# Reading a nanobody interface on the sulfur carrier protein ThiS

The surface in question on ThiS, a sulfur carrier protein from a Nitrososphaeria archaeon, spans several β-strands, a short helical stretch and the neighbouring loops. Like many protein surfaces, it mixes charged and nonpolar side chains.

Target sequence: MTKVRTKYLAAMREFTEKPGEEIELPENATITTYIEEILKRYPEAKKYLLSNDGKLRDGINVAVNGDVVPRSRYEQTLLRDGDEVVIIPPIAGG

The binder was a nanobody, a single antibody domain with three binding loops, CDR1 to CDR3.

Starting sequence: QVQLQESGGGLVQAGGSLRLSCAASGSVSSRAIMGWYRQAPGKQREFVAISYEKLLIYAGSVKGRFTISRDNAKNTVYLQMNSLEPEDTAVYYCNVLQDLEDYWGQGTQVTVSA

The predicted pose of the binder on its target:
Amino acid sequence: MTKVRTKYLAAMREFTEKPGEEIELPENATITTYIEEILKRYPEAKKYLLSNDGKLRDGINVAVNGDVVPRSRYEQTLLRDGDEVVIIPPIAGG
Amino acid sequence: QVQLQESGGGLVQAGGSLRLSCAASGSVSSRAIMGWYRQAPGKQREFVAISYEKLLIYAGSVKGRFTISRDNAKNTVYLQMNSLEPEDTAVYYCNVLQDLEDYWGQGTQVTVSA
């Protein structure tokens, strides 16, 4: 079991009604595993996170310990105990 | 324990500018998420801008008009609001998210007249 700390930003706070939580994931969990768990817990976030074809919306990113991970690596990026994982909303030219 | 105090709100005509400040007392990590939310009467509180690590994140409605900045040495976050519109009228709240705990200020009123 791998425990990660997630923090919820922007609309994710509305869907989850909390600032963050610890999430237990199976051993060898990846960023993809984390996204699937979030959608299982908060299905109302689906329209926010996924496009109509079921893929993660352009502009949605995931950061691990403050570093944004390239989408091509989500299925290979293993999460470790104590990692901080944050869904980043689209960056609007800031 | 973190306590937050906002300042800089007020009344301004459309097209004007205001700068909000939020000073945090207590221990605030450089990895804390600091930001601004706002709530208009009868509406849900909504995201405005967030500073997290090297990332600056804005709601689409304020992109290009608002700028968030952060001074970790002073534990202070700022919101520069330019080209204000009446729809920006709200109570603006400072937020710090650290160690899975929320800290909120009391809010500062921003009113934009036509």

Residues are numbered sequentially along each chain, not by an antibody scheme. Every structure was a computer model, and every effect on binding was predicted from those models rather than measured. In each round, a script mutated the working design, meaning the best one so far.

## Round 1: asparagine 95 to aspartate, leucine 97 to isoleucine

With these CDR3 mutations, the binder was predicted to hold the target more tightly than the starting design did. The starting design had no reliable placement on ThiS. Now Asp95 formed a salt bridge with target Arg13, while Ile97 rested against target Lys7, Arg13 and Pro19.

An acid is a natural partner for arginine, and a nonpolar side chain suits proline and the hydrocarbon stems of basic residues. Either mutation could have been responsible, and both entered the working design.

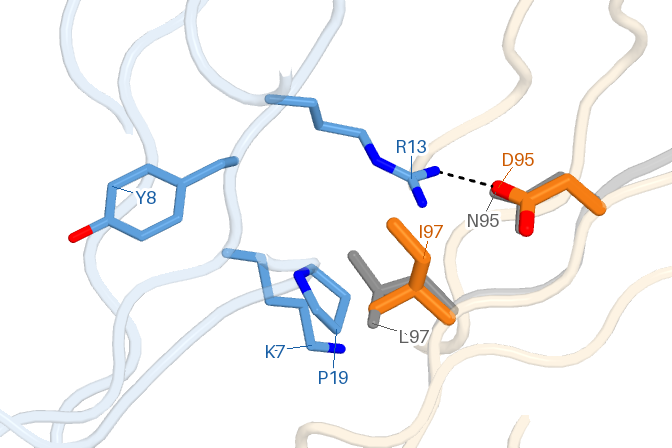
Asparagine 95 to aspartate and leucine 97 to isoleucine near target Lys7, Arg13 and Pro19, with old side chains gray, new ones orange and target residues blue. Dashes in these pictures mark polar contacts in a single prediction; the text goes by what most predictions agree on, which may be fewer bonds.

## Round 2: leucine 100 to asparagine

The complex with this CDR3 variant was predicted to be far weaker than the working design's. Leu100 had lain against target Gly20 and Glu21, whereas with Asn100 the binder could not be placed reliably. A small polar amide probably made a poor substitute for leucine's nonpolar surface. Leu100 stayed.

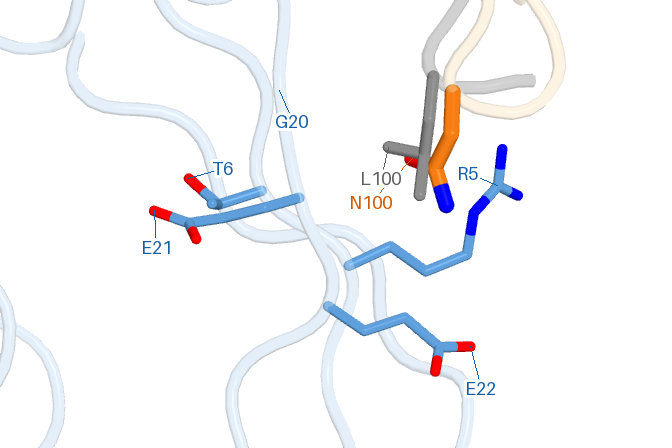
Leucine 100 to asparagine beside target Arg5, Gly20 and Glu21.

## Round 3: isoleucine 33 to valine

For this CDR1 variant, binding was expected to be stronger than the working design's. Ile33 and Val33 both touched target Lys7 and Leu9, so the contacts did not explain the gain. Valine keeps the branched, nonpolar shape with one carbon fewer, and may simply have fitted more easily. Val33 was carried forward.

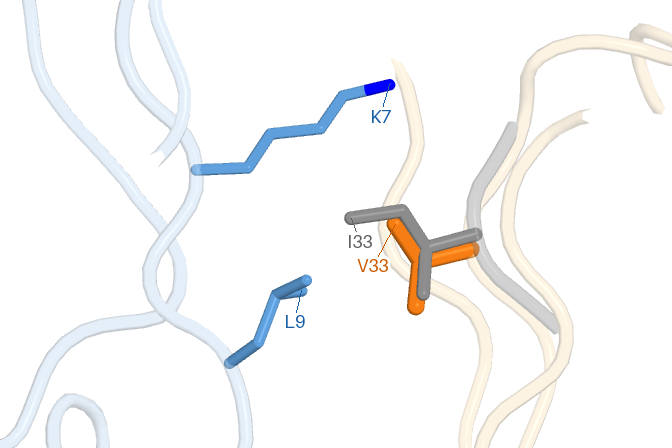
Isoleucine 33 to valine beside target Lys7 and Leu9.

## Round 4: leucine 55 to isoleucine, aspartate 99 to phenylalanine

In the model, this variant seemed to bind about as strongly as the working design. In CDR2, Leu55 had met target Val68 and Ile88, while Ile55 met Ile88 and Ile91, exchanging one nonpolar neighbour for another. In CDR3, Asp99 had only grazed target Arg5, and Phe99 merely brushed Arg5 and Lys7.

Both mutations may have mattered little, or their effects may have cancelled. Neither was kept.

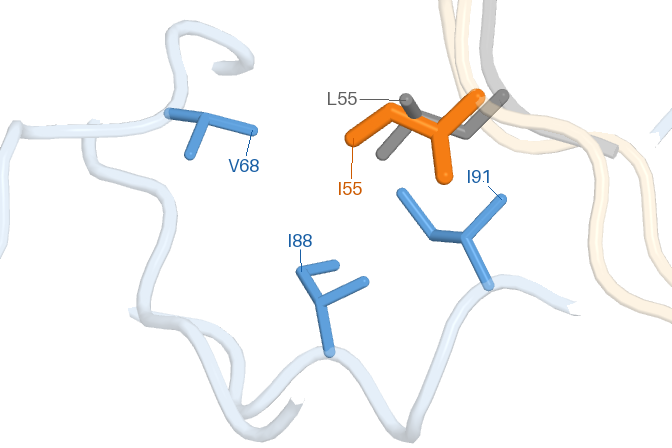
Leucine 55 to isoleucine near target Val68, Ile88 and Ile91.

## Round 5: leucine 100 to aspartate

This mutation was predicted to loosen the binder's hold. Asp100 gained a salt bridge with target Arg5 and a hydrogen bond to the backbone of target Glu21. It still lay against Glu21 but lost leucine's contact with Gly20.

New polar bonds do not guarantee a gain, because a charged group must shed water to make them. That cost, along with the nearby negative charge of Glu21, may have outweighed the benefit. Leu100 was retained.

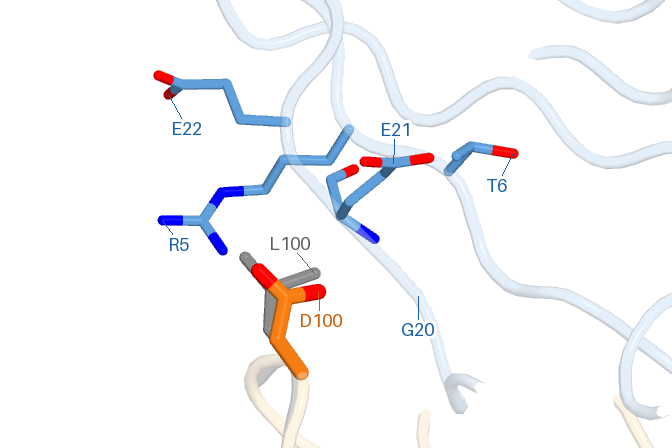
Leucine 100 to aspartate among target Arg5, Gly20 and Glu21.

## Round 6: leucine 56 to arginine, isoleucine 97 to phenylalanine

The complex carrying this pair was predicted to be tighter than the working design's. In CDR2, Leu56 had scarcely reached target Ile91, and Arg56 had no lasting partner on the target. Phe97 kept isoleucine's contacts with target Lys7 and Pro19 but traded Arg13 for Gly20, which binder Leu100 no longer touched.

Elsewhere, binder Arg31 gained a hydrogen bond to the backbone of target Asn65, binder Tyr37 settled against target Arg13, and binder Tyr52 against target Leu9. A flat ring can lie well over proline and glycine, making Phe97 a plausible contributor, although this round could not separate the mutations. Both joined the working design.

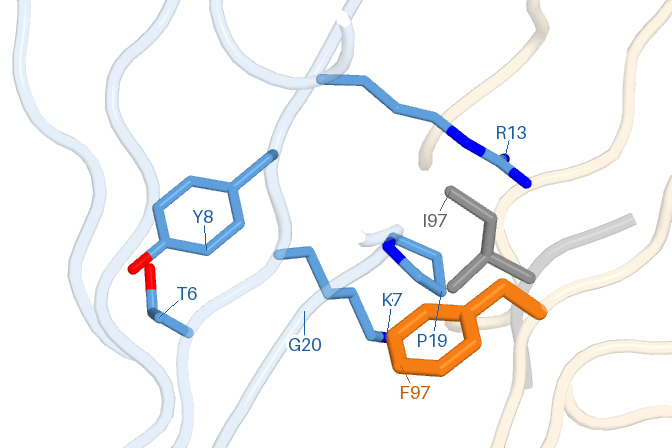
Isoleucine 97 to phenylalanine among target Lys7, Arg13, Pro19 and Gly20.

## Round 7: arginine 31 to asparagine, phenylalanine 97 to leucine

For this variant, expected binding was much weaker than the working design's. Arg31, in CDR1, had formed a salt bridge with target Glu84, leaned on target Asn65 and hydrogen-bonded to its backbone. Asn31 kept only the bond from its own backbone to target Lys7. Leu97 still touched target Lys7 and Pro19, but not Gly20.

The binder also shifted. Its CDR2 picked up contacts with target Asp67, Val68 and Glu84, while its Val33 left target Lys7 and its Tyr37 left target Arg13. Either smaller side chain might have unsettled the interface, and both were discarded.

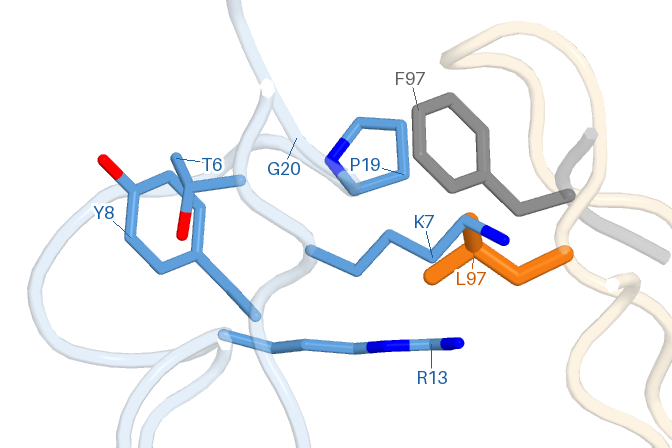
Phenylalanine 97 to leucine near target Lys7, Arg13, Pro19 and Gly20.

## Round 8: aspartate 99 to asparagine, aspartate 102 to threonine

This CDR3 variant appeared, by prediction, to bind far less strongly. In the working design, Asp99 by now formed a salt bridge with target Arg5, while Asp102 paired with target Arg13 and touched Pro19. The neutral replacements left the binder without a dependable position.

Losing negative charge opposite the target's arginines was a likely cause, though the share of each mutation was unknown. Both aspartates stayed.

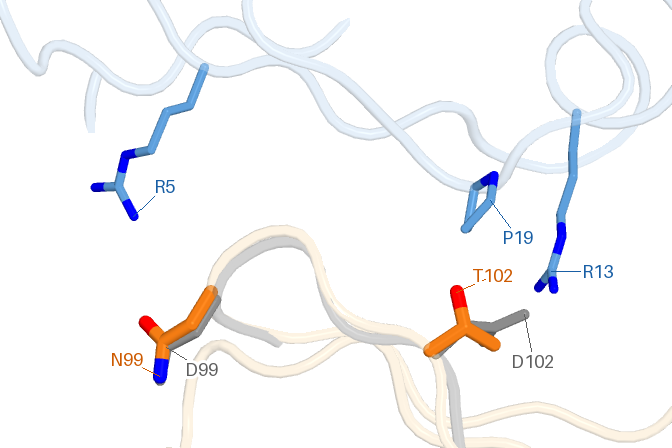
Aspartate 99 to asparagine and aspartate 102 to threonine near target Arg5, Arg13 and Pro19.

## Round 9: isoleucine 50 to leucine, tyrosine 52 to glycine

With these CDR2 mutations, the binder was predicted to grip much more loosely, and no convincing arrangement emerged. Ile50 had touched target Leu9. Tyr52 had covered target Leu9, Val86 and Ile88 while hydrogen-bonding to Glu84.

Glycine removes that entire side chain and makes the backbone more flexible. It was the more drastic change, but a contribution from Leu50 could not be excluded. Neither was adopted.

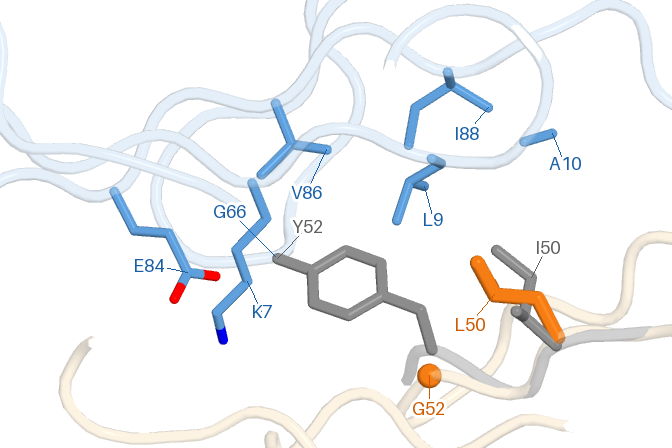
Isoleucine 50 to leucine and tyrosine 52 to glycine near target Leu9, Glu84, Val86 and Ile88, with the variant laid onto the earlier design's pose.

## Round 10: tyrosine 52 to arginine

The modelled complex with this variant was far less tight than the working design's, and its geometry was again uncertain. Arginine could in principle have paired with target Glu84, but it would also have brought a charge to the nonpolar patch of target Leu9, Val86 and Ile88. Tyrosine probably suited the spot because its ring covered the patch while its hydroxyl served the acid. Tyr52 remained.

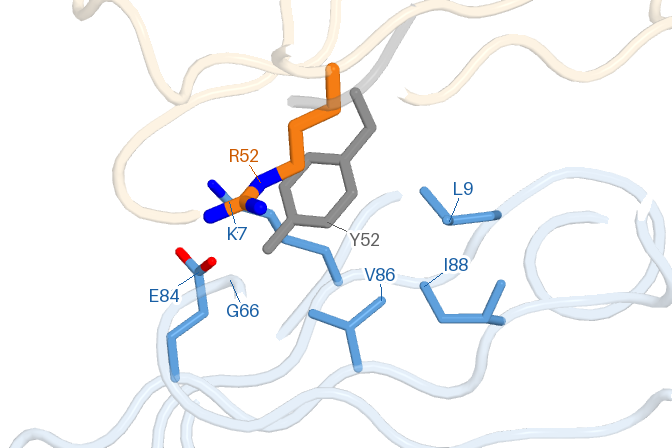
Tyrosine 52 to arginine near target Leu9, Glu84, Val86 and Ile88, with the variant laid onto the earlier design's pose.

## Round 11: leucine 55 to arginine, phenylalanine 97 to methionine

Binding for this pair was expected to fall far below the working design's. The nanobody adopted a different orientation. Leu55 had sat against target Ile88 and Ile91, whereas Arg55 lay by target Asn65 and formed a salt bridge with Glu84. Met97 met target Ala10 and Pro89 instead of Lys7, Pro19 and Gly20.

A charge beside the target's isoleucines, the missing ring, or both may have disfavored the earlier orientation. The working design was unchanged.

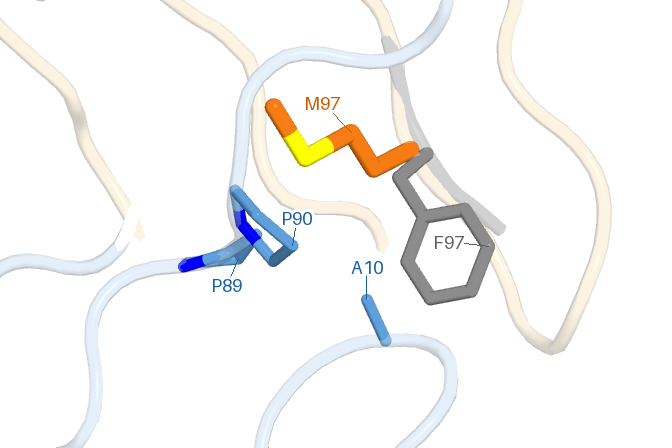
Phenylalanine 97 to methionine near target Ala10, Pro89 and Pro90, with the old binder laid onto the new pose.

## Round 12: leucine 100 to glutamate

Calculation suggested that this variant bound much less strongly. Leu100 now nestled against target Arg5 and Glu21, but Glu100 made only glancing contact with them. Asparagine, aspartate and glutamate had all fallen short of leucine, suggesting that nonpolar contact mattered here despite the charged neighbours. Leu100 was kept.

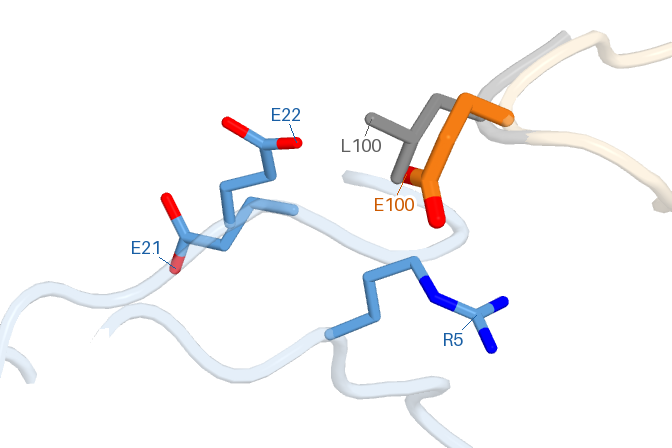
Leucine 100 to glutamate beside target Arg5, Glu21 and Glu22.

## Round 13: aspartate 95 to glutamine

This mutation was predicted to weaken the binder's hold greatly. Asp95 had formed a salt bridge with target Arg13, and with Gln95 no trustworthy placement was found. Glutamine is longer and uncharged. Since the poorly placed starting design also had a neutral amide here, the charge was probably important. Asp95 stayed.

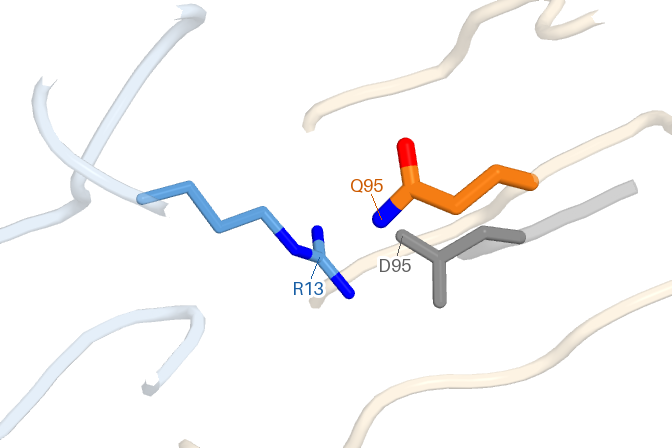
Aspartate 95 to glutamine opposite target Arg13.

## Round 14: phenylalanine 97 to leucine

The complex with this variant was computed to be much weaker than the working design's. Leu97 kept target Lys7 and Pro19 but gave up Gly20, which binder Leu100 touched instead. Binder Tyr37 lost its hydrogen bond and packing with target Arg13, and binder Tyr52 lost contact with target Leu9.

The ring therefore seemed to help seat other parts of the binder. This mutation alone could also have accounted for the large drop in round 7. Phe97 was retained.

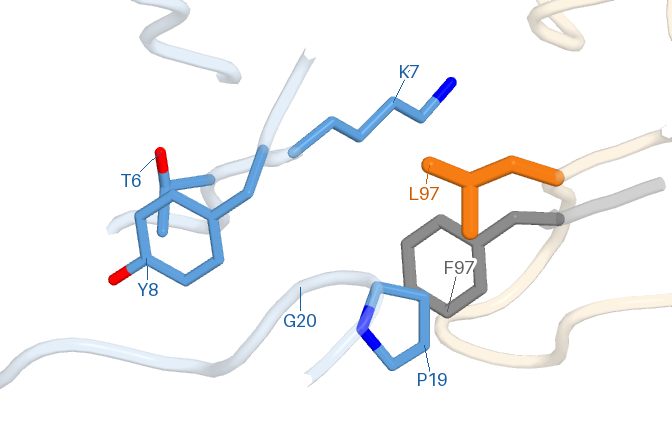
Phenylalanine 97 to leucine beside target Lys7, Pro19 and Gly20.

## Round 15: arginine 31 to aspartate

For this charge reversal, expected binding was weaker than the working design's. Asp31 preserved the backbone hydrogen bond to target Lys7 and added a salt bridge to that lysine. However, it lost arginine's contacts with target Asn65, and the salt bridge with target Glu84 became a close approach of like charges. Those costs apparently exceeded the gain, and Arg31 remained.

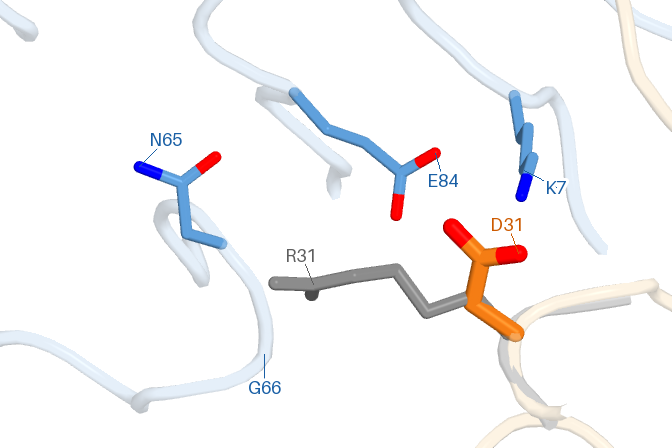
Arginine 31 to aspartate among target Lys7, Asn65 and Glu84.

## Round 16: leucine 55 to valine

In the prediction, this variant seemed to bind more strongly than the working design. Val55 touched target Ile88 and Ile91, just as Leu55 had. Nearby, binder Ile57 gained contact with target Leu9 and Ala10, while binder Arg31 lost its hydrogen bond to the target's Asn65 backbone and binder Tyr52 moved off target Ile88.

The shorter side chain may have let CDR2 settle more favorably against the nonpolar patch. Val55 was kept.

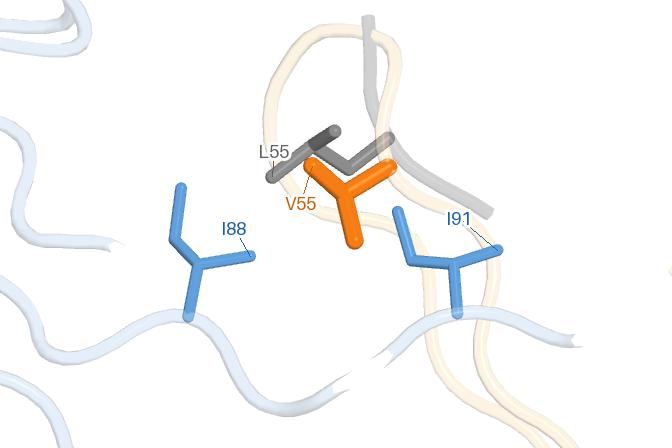
Leucine 55 to valine beside target Ile88 and Ile91.

## The final design

The round 16 variant was the best overall. It differed from the start at Val33, Val55, Arg56, Asp95 and Phe97, had a confidently modelled interface, and was predicted to bind far more strongly than the starting design.

Final sequence: QVQLQESGGGLVQAGGSLRLSCAASGSVSSRAVMGWYRQAPGKQREFVAISYEKVRIYAGSVKGRFTISRDNAKNTVYLQMNSLEPEDTAVYYCDVFQDLEDYWGQGTQVTVSA

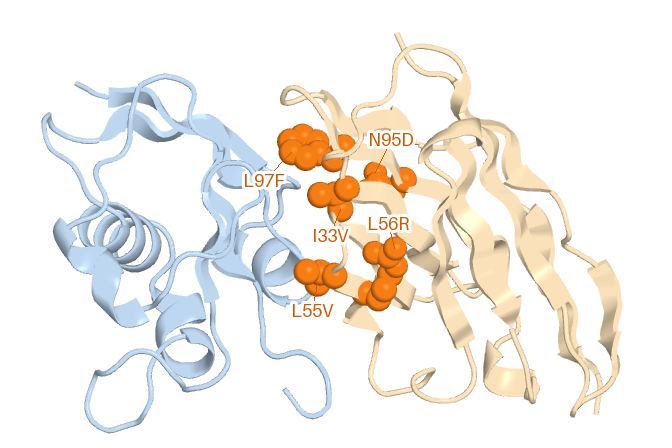
The whole final complex, with the target pale blue, the binder pale orange and the side chains that differ from the start as orange spheres.

## What this target wants from a binder

The predictions favored acids opposite the target's arginines. The clearest case was binder Asp95 facing target Arg13, which binder Asp102 and Tyr37 also engaged. Binder Asp99 faced target Arg5, although it was never changed alone. Opposite target Glu84, the predictions preferred the positive charge of binder Arg31.

They also favored well-fitted nonpolar side chains. Binder position 97 did best with an aromatic ring over target Lys7, Pro19 and Gly20, and position 100 with leucine against target Arg5 and Glu21. Binder Tyr52 covered target Leu9 and Val86 while bonding to Glu84. Compact valines suited binder position 33, beside target Lys7 and Leu9, and position 55, beside target Ile88 and Ile91. Binder Phe47, Ile50 and Ile57 completed the cover around target Leu9 and Ala10, though their individual importance was untested.

The predictions argued against neutralizing the CDR3 acids, replacing the rings at binder positions 52 and 97, putting a polar residue at 100, or placing an acid at 31. A new salt bridge did not pay off when it came at the expense of good existing contacts.